Shaping a minibinder against a TerB family protein

The target is a TerB family tellurite resistance protein from a Myxococcales bacterium: MDAKLATCLLYTKVLTADGMMTENERAFLEQAMKHHGLTAEDRQKVLDLEGWDRAESALKSLDRESKERIVADLLDAASADGRLSPLEVATVKAIARDLGVET

The starting binder has 79 residues: SEKEEIEKVIKELEEVYEEIKKRKDKFSKDLAVIIKLEIIVLKRIKSGKYSEDDFFFSVRERLKRFGKNINYVKKYLKQ

In silico complex, binder last:
Amino acid sequence: MDAKLATCLLYTKVLTADGMMTENERAFLEQAMKHHGLTAEDRQKVLDLEGWDRAESALKSLDRESKERIVADLLDAASADGRLSPLEVATVKAIARDLGVET
Amino acid sequence: SEKEEIEKVIKELEEVYEEIKKRKDKFSKDLAVIIKLEIIVLKRIKSGKYSEDDFFFSVRERLKRFGKNINYVKKYLKQ
């Protein structure tokens, strides 16, 4: 699994942690997928959460700094609507722990 | 300048971090971990170690979102 696809799948995991995405959260996801240059096929996989269970594994081989940057971007996703929900924050923290960047 | 904006946000996050880390509830512990990571990332951006290609948002967009996070955490700390 490509790292950019895996990263965008993790954004969706965070954004849907406490229910359906808000309009602001969807706009964040669309901007992120455009920035990473995902193909139309990969964008559809992100929207459908296809392969999100493998996304963390695909990112585990990255160096610590890359993982830290990804987790920081996940927190930006969690704050896309101007709030930090406990479920979204807990999801980001769990991903940080699984990637080994929790300090 | 961009470096001055980053420095201001780092200082505000450090102040919030010092207060949030004193709490023992799960949400505060989760926030403390995430805020610490944001501080580390911003310090690396300020030093010039990260390019914009490593992140999908510009530094300015990132600083706007961190500002919202700081305000949210400050309100939470008043509870």

The site is mostly helical. The binder's second helix lies along a hydrophobic stretch that includes target Leu75, Val89 and Val92, flanked by target Glu68 and Lys93. The following loop reaches target Phe28, His35 and Arg69, and the third helix meets target Asp76, Ser79 and Leu84.

All structures here are computed, and every statement about binding rests on prediction rather than measurement. Each variant is compared with the parent sequence, meaning the best design so far. Residues belong to the binder unless marked as the target's.

Q: What does Phe66→Trp + Tyr72→Trp do in the third helix?

A: The modelled interface improves, and both substitutions enter the parent sequence. Phe66 only grazes target Asp76, whereas Trp66 rests against target Ser79 and Leu84. Trp72 keeps target Arg83 but loses the tyrosine's packing and hydrogen bond with target Leu84. The larger ring at 66 may supply the gain, though neither change is tested alone.

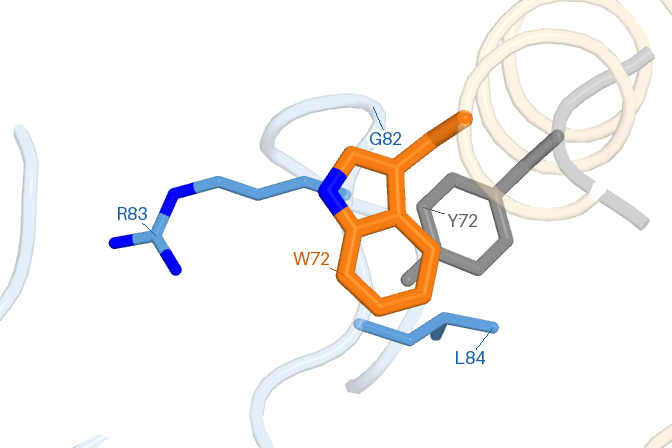
Tyr72→Trp beside target Gly82, Arg83 and Leu84, with the old side chain gray, the new one orange and target residues blue. In every panel, a dashed line is a polar contact in that particular model; the discussion ignores those that don't recur across predictions.

Q: How does Ile34→Gln + Tyr50→Arg + Asn69→Asp fare?

A: Predicted binding is greatly reduced, and the binder cannot be placed reliably. In the parent sequence, Ile34 sits among target Leu75, Val89 and Val92, Tyr50 lies against target Arg69, and Asn69 hydrogen-bonds to the backbone of target Arg83. A polar group in a hydrophobic patch, or either new charge, could be responsible.

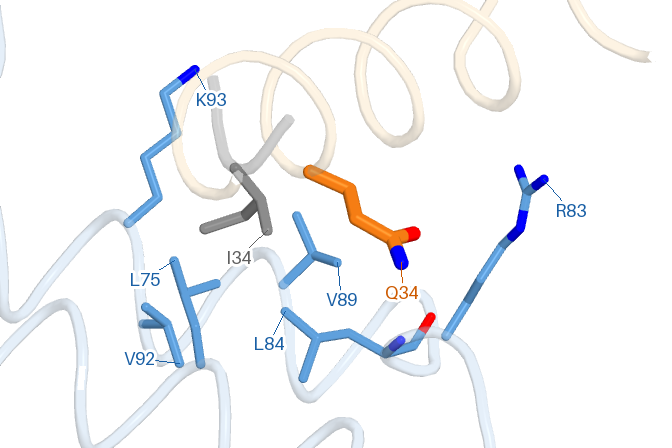
Ile34→Gln with target Leu75, Val89, Val92 and Lys93.

Q: What about Leu37→His + Arg44→Ile in the second helix?

A: The calculation strongly disfavors it. His37 trades target Leu75 for target Glu68, Val71 and Val101, while Ile44 gives up the salt bridge to target Glu68 and finds no lasting partner. The histidine's new contacts apparently cannot repay these losses.

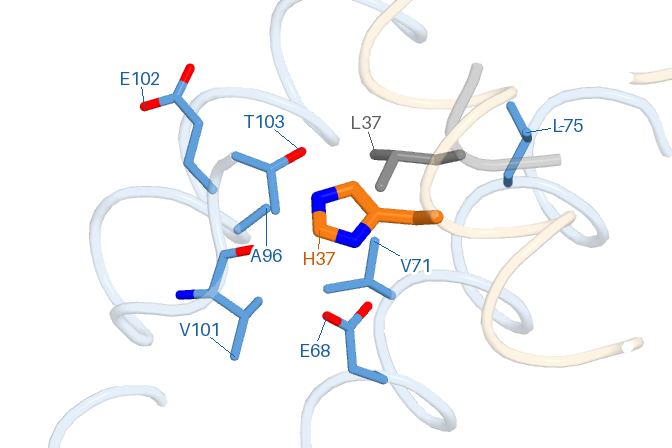
Leu37→His with target Glu68, Val71, Leu75 and Val101.

Q: What follows from Lys26→Met + Leu37→Phe + Asp54→Thr?

A: It is predicted to weaken binding sharply. Phe37 keeps target Leu75 and adds target Glu68, Val71 and Ala72, but Thr54 loses the salt bridge and hydrogen bond to target Arg69. Position 26 has little contact either way. The contacts do not identify a culprit.

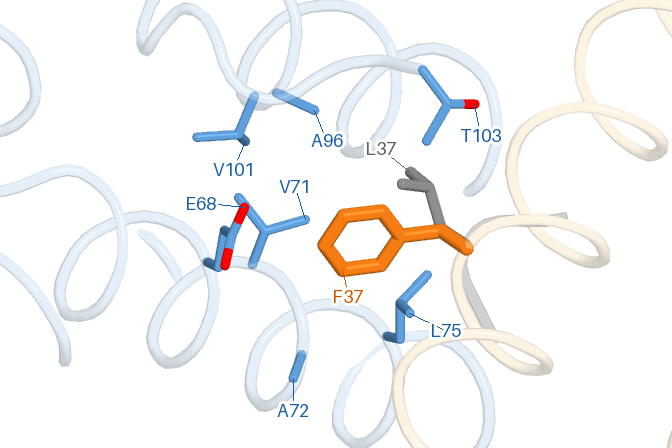
Leu37→Phe with target Glu68, Val71, Ala72 and Leu75.

Q: And Tyr50→Met + Asp54→Asn + Lys68→Pro?

A: The modelled interface deteriorates. In the loop, position 50 shifts from target Arg69 to target Glu65, and Asn54 also lets go of that arginine. Pro68 draws away from target Gly82 and, lacking a backbone amide hydrogen, may disturb the third helix.

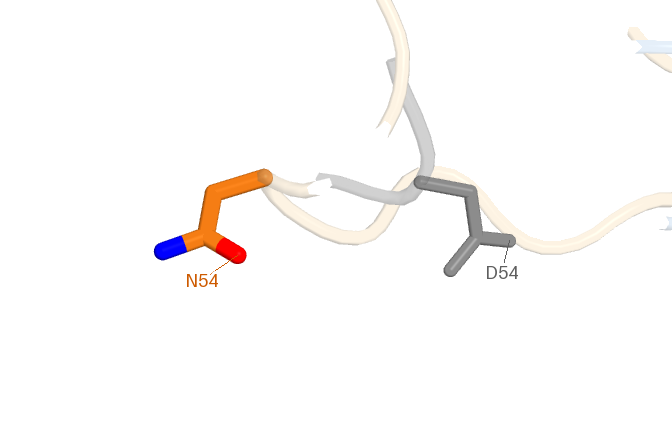
Asp54→Asn, with the old binder laid onto the new pose and no target residue near enough to draw.

Q: What is the effect of Leu31→Ala + Glu38→Met + Asp54→Thr?

A: The set is predicted to be advantageous and is carried forward. Met38 settles against target Leu75, which the glutamate scarcely reaches, plausibly a better match for a nonpolar surface. Ala31 largely withdraws from target Leu84, and Thr54 touches target Arg69 without a salt bridge. Having now appeared in both a gain and a loss, Thr54 does not decide the outcome alone.

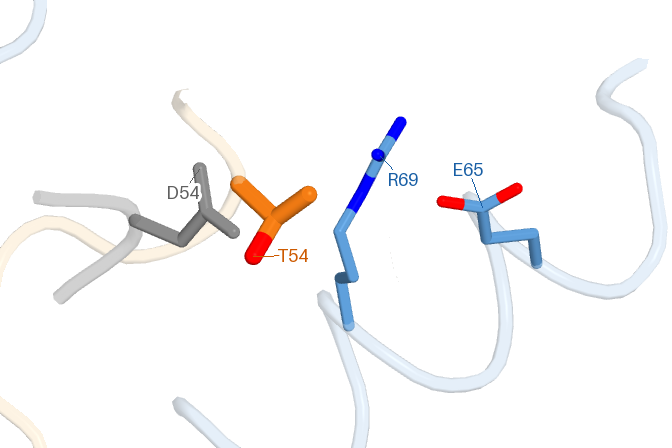
Asp54→Thr with target Glu65 and Arg69.

Q: Where does Thr54→Glu + Trp72→Asn lead?

A: Predicted binding falls steeply. Glu54 restores a salt bridge to target Arg69, but Asn72 exchanges the ring's packing against target Arg83 and Leu84 for a hydrogen bond to the backbone of target Gly82. This suggests that aromatic cover is worth more here than the new polar links.

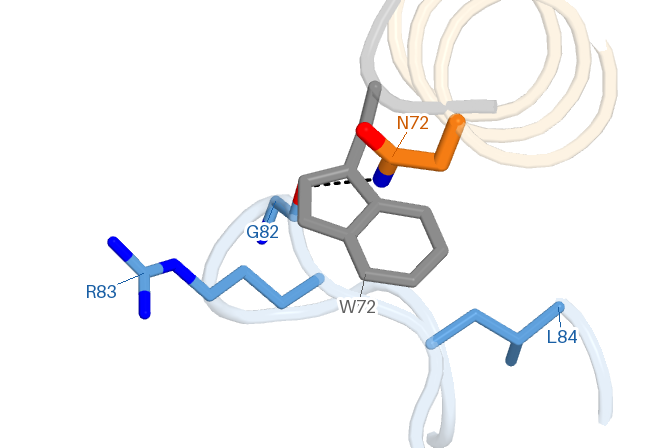
Trp72→Asn with target Gly82, Arg83 and Leu84.

Q: What does Ser51→Glu do alone?

A: It is predicted to be damaging. Ser51, in the loop, hydrogen-bonds to target Glu65 through both backbone and side chain, while Glu51 holds no stable contact. Repulsion between the acids may add to the cost.

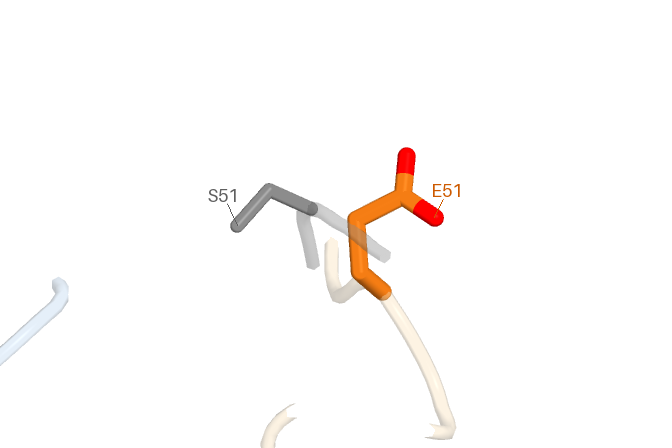
Ser51→Glu, with the old binder overlaid on the new pose and no target residue within drawing range.

Q: How does Ile34→Leu + Arg44→Tyr compare?

A: The modelled interface deteriorates markedly. Leu34 retains target Leu75, Val89 and Val92 and adds target Lys93, but Tyr44 merely brushes target Glu68. The lost salt bridge there is the likelier cause, although leucine's different branching could contribute.

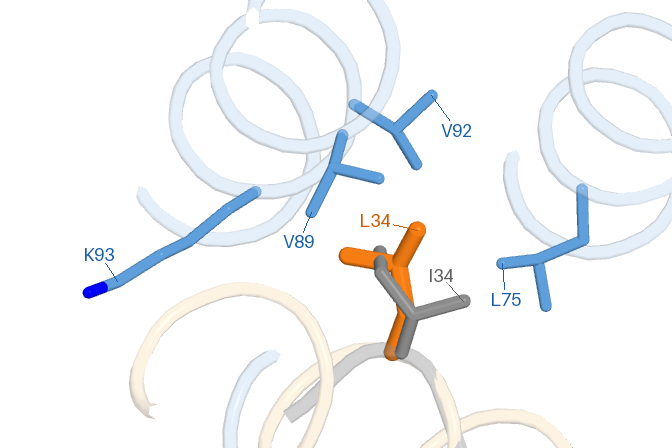
Ile34→Leu with target Leu75, Val89, Val92 and Lys93.

Q: What happens when Phe27→Tyr adds a hydroxyl?

A: Predicted binding is reduced. The ring stays on target Pro86, but its packing against target Leu84 gives way to a hydrogen bond with that residue's backbone. The bond may not offset the cost of taking a hydroxyl out of water.

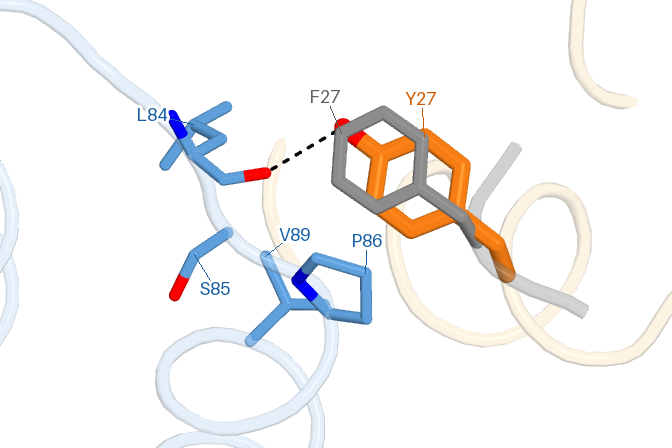
Phe27→Tyr with target Leu84, Ser85, Pro86 and Val89.

Q: What about Ile34→Arg?

A: It is predicted to be severely damaging, and no dependable bound arrangement emerges. Ile34 faces target Leu75, Val89 and Val92, which presumably cannot accommodate a long, charged side chain.

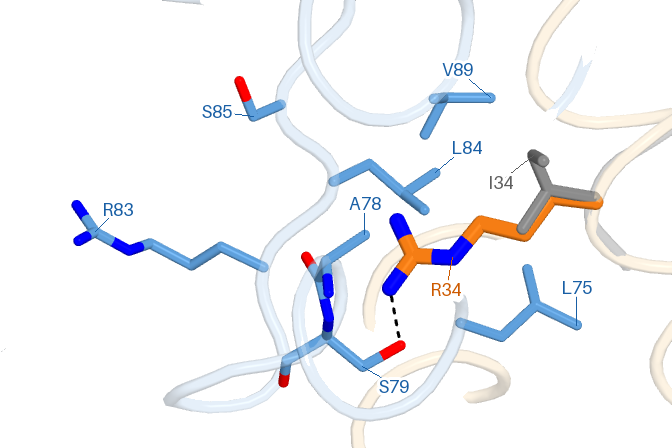
Ile34→Arg with target Leu75, Ser79, Leu84 and Val89.

Q: And Ile40→Met?

A: This is predicted to strengthen binding and joins the parent sequence. Ile40 has no regular partner, whereas Met40 reaches target Glu68 and Val101. The longer, flexible side chain seems to extend the second helix's contact surface.

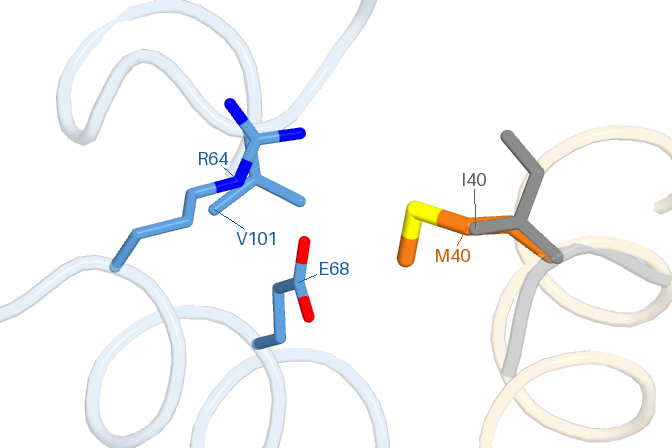
Ile40→Met with target Arg64, Glu68 and Val101.

Q: What comes of Asp30→Leu + Met38→Leu?

A: The pair is heavily disfavored by the calculation, which leaves the binder's placement uncertain. Leucine cannot reproduce the salt bridge from Asp30 to target Lys93, and at 38 it may fit target Leu75 less well than methionine. These effects cannot be separated.

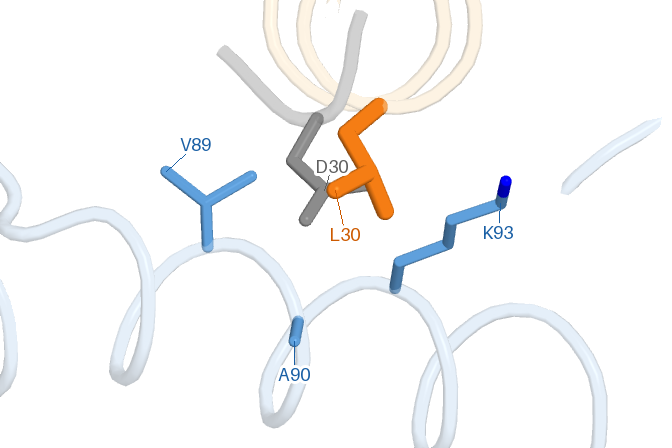
Asp30→Leu with target Val89, Ala90 and Lys93.

Q: How does Phe27→Met + Asp30→Trp turn out?

A: Predicted binding is greatly reduced, again without a trustworthy complex. The variant removes the ring lying on target Leu84, Pro86 and Val89, along with the acid paired with target Lys93. Both variants lacking Asp30 suggest that its charge matters, though neither isolates it.

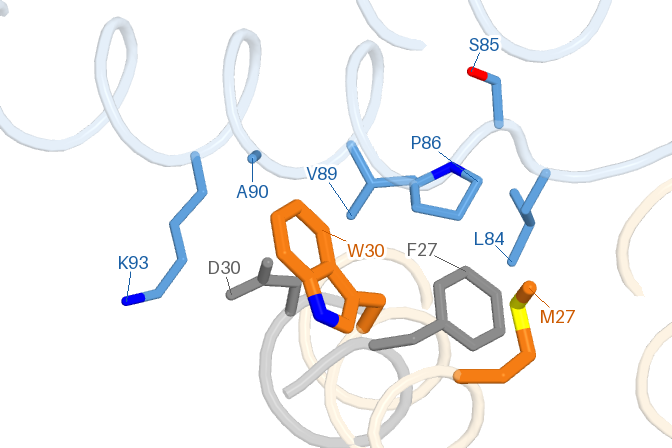
Phe27→Met + Asp30→Trp with target Leu84, Pro86, Val89 and Lys93.

Q: What does Arg44→Tyr + Phe56→Gln bring?

A: It is predicted to weaken binding substantially. Tyr44 again forfeits the salt bridge to target Glu68. Gln56 stays by target Ala32 and His35 and hydrogen-bonds to that alanine's backbone, but leaves target Phe28 and Gln31. Either loss could matter, and the first is common to every variant replacing Arg44.

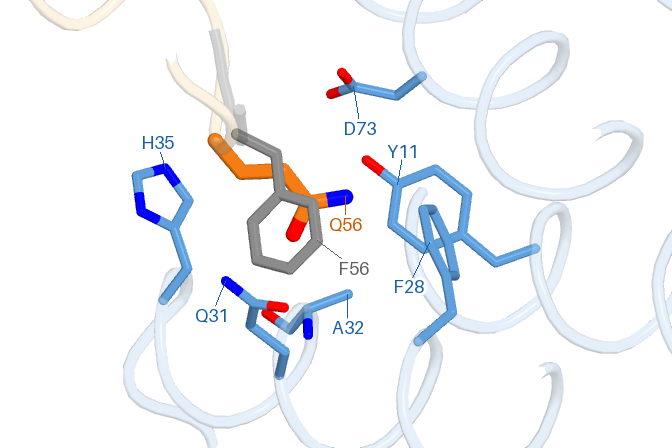
Phe56→Gln with target Phe28, Gln31, Ala32 and His35.

Q: What is the effect of Asn69→Val?

A: Predicted binding is improved, and the substitution is kept. Valine gives up hydrogen bonds to target Ser79 and the backbone of target Arg83, yet nestles against target Ser79, Gly82 and Leu84. A compact nonpolar group probably suits this spot because it packs without burying an amide.

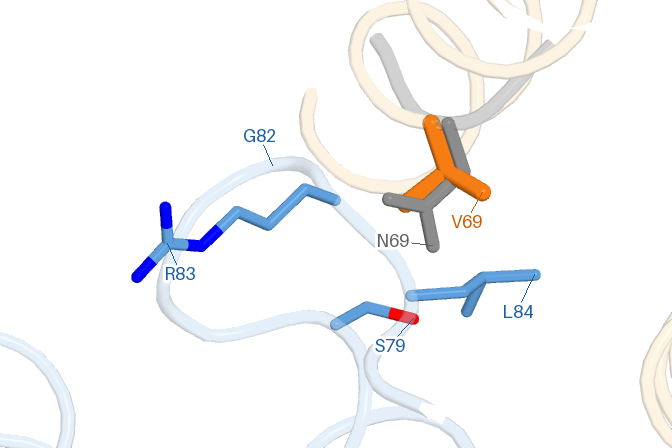
Asn69→Val with target Ser79, Gly82, Arg83 and Leu84.

Q: What if Ala31→Leu restores the starting residue?

A: Predicted binding is essentially unchanged, so Ala31 stays. Leu31 regains target Leu84 while Phe27 and Ile34 lose it, perhaps an even trade. This hints that alanine was not the source of the earlier joint gain.

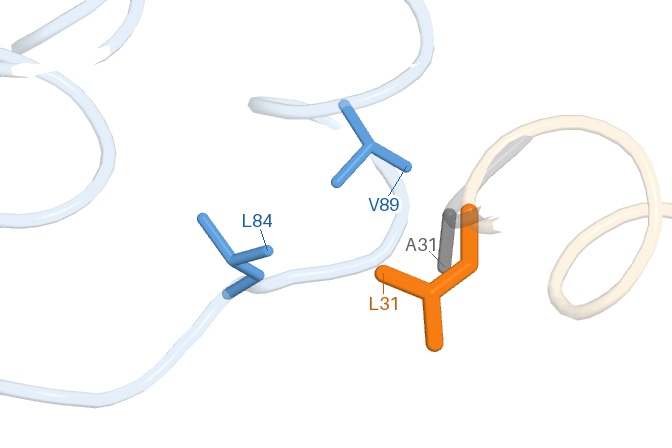
Ala31→Leu with target Leu84 and Val89.

Q: How does Phe55→Tyr + Phe56→Thr + Trp72→Tyr fare?

A: It is predicted to be tolerated, with no clear gain, and the parent sequence stands. Position 55 goes from marginal contact to a backbone hydrogen bond with target His35. Thr56 leaves target Phe28 and Gln31 but hydrogen-bonds to target Tyr11, His36 and Asp73. Tyr72 preserves the packing against target Arg83 and Leu84 and bonds to the latter's backbone. The polar gains may balance the lost ring at 56.

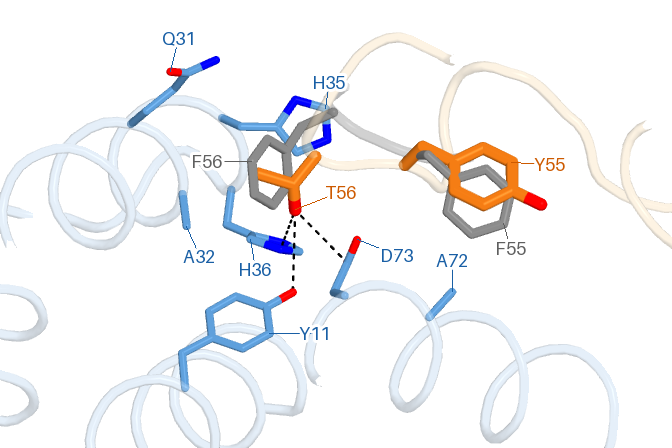
Phe55→Tyr + Phe56→Thr with target Tyr11, Ala32, His35, His36 and Asp73.

The best design overall carries Leu31→Ala + Glu38→Met + Ile40→Met + Asp54→Thr + Phe66→Trp + Asn69→Val + Tyr72→Trp. Its interface is modelled with confidence, and its predicted binding is greatly improved over the start.

Its sequence is: SEKEEIEKVIKELEEVYEEIKKRKDKFSKDAAVIIKLMIMVLKRIKSGKYSEDTFFFSVRERLKRWGKVINWVKKYLKQ

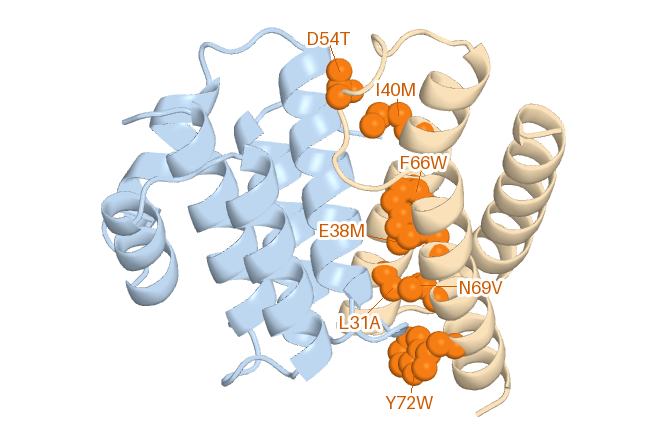
The whole final complex, with the target pale blue, the binder pale orange and side chains that differ from the start as orange spheres.

For this target, the predictions favor a nonpolar face on the second helix: Phe27 over target Pro86 and Val89, Ile34, Leu37 and Met38 around target Leu75, and Met40 reaching target Val101. Salt bridges flank that face, from Asp30 to target Lys93 and from Arg44 to target Glu68. Both appear worth keeping, although neither residue is changed alone.

On the third helix, the calculation favors valine at 69, with tryptophan at 66 and an aromatic ring at 72 supported only in combination. In the loop, it prefers serine to glutamate at 51, beside target Glu65. Position 31 accepts alanine or leucine, 54 need not be acidic, and 56 can be polar in some settings.

The predictions argue against charge at 34, and probably polarity there too, against a hydroxyl on the ring at 27 and, less certainly, against proline in the third helix. An added hydrogen bond is no assurance of better predicted binding when it displaces nonpolar packing.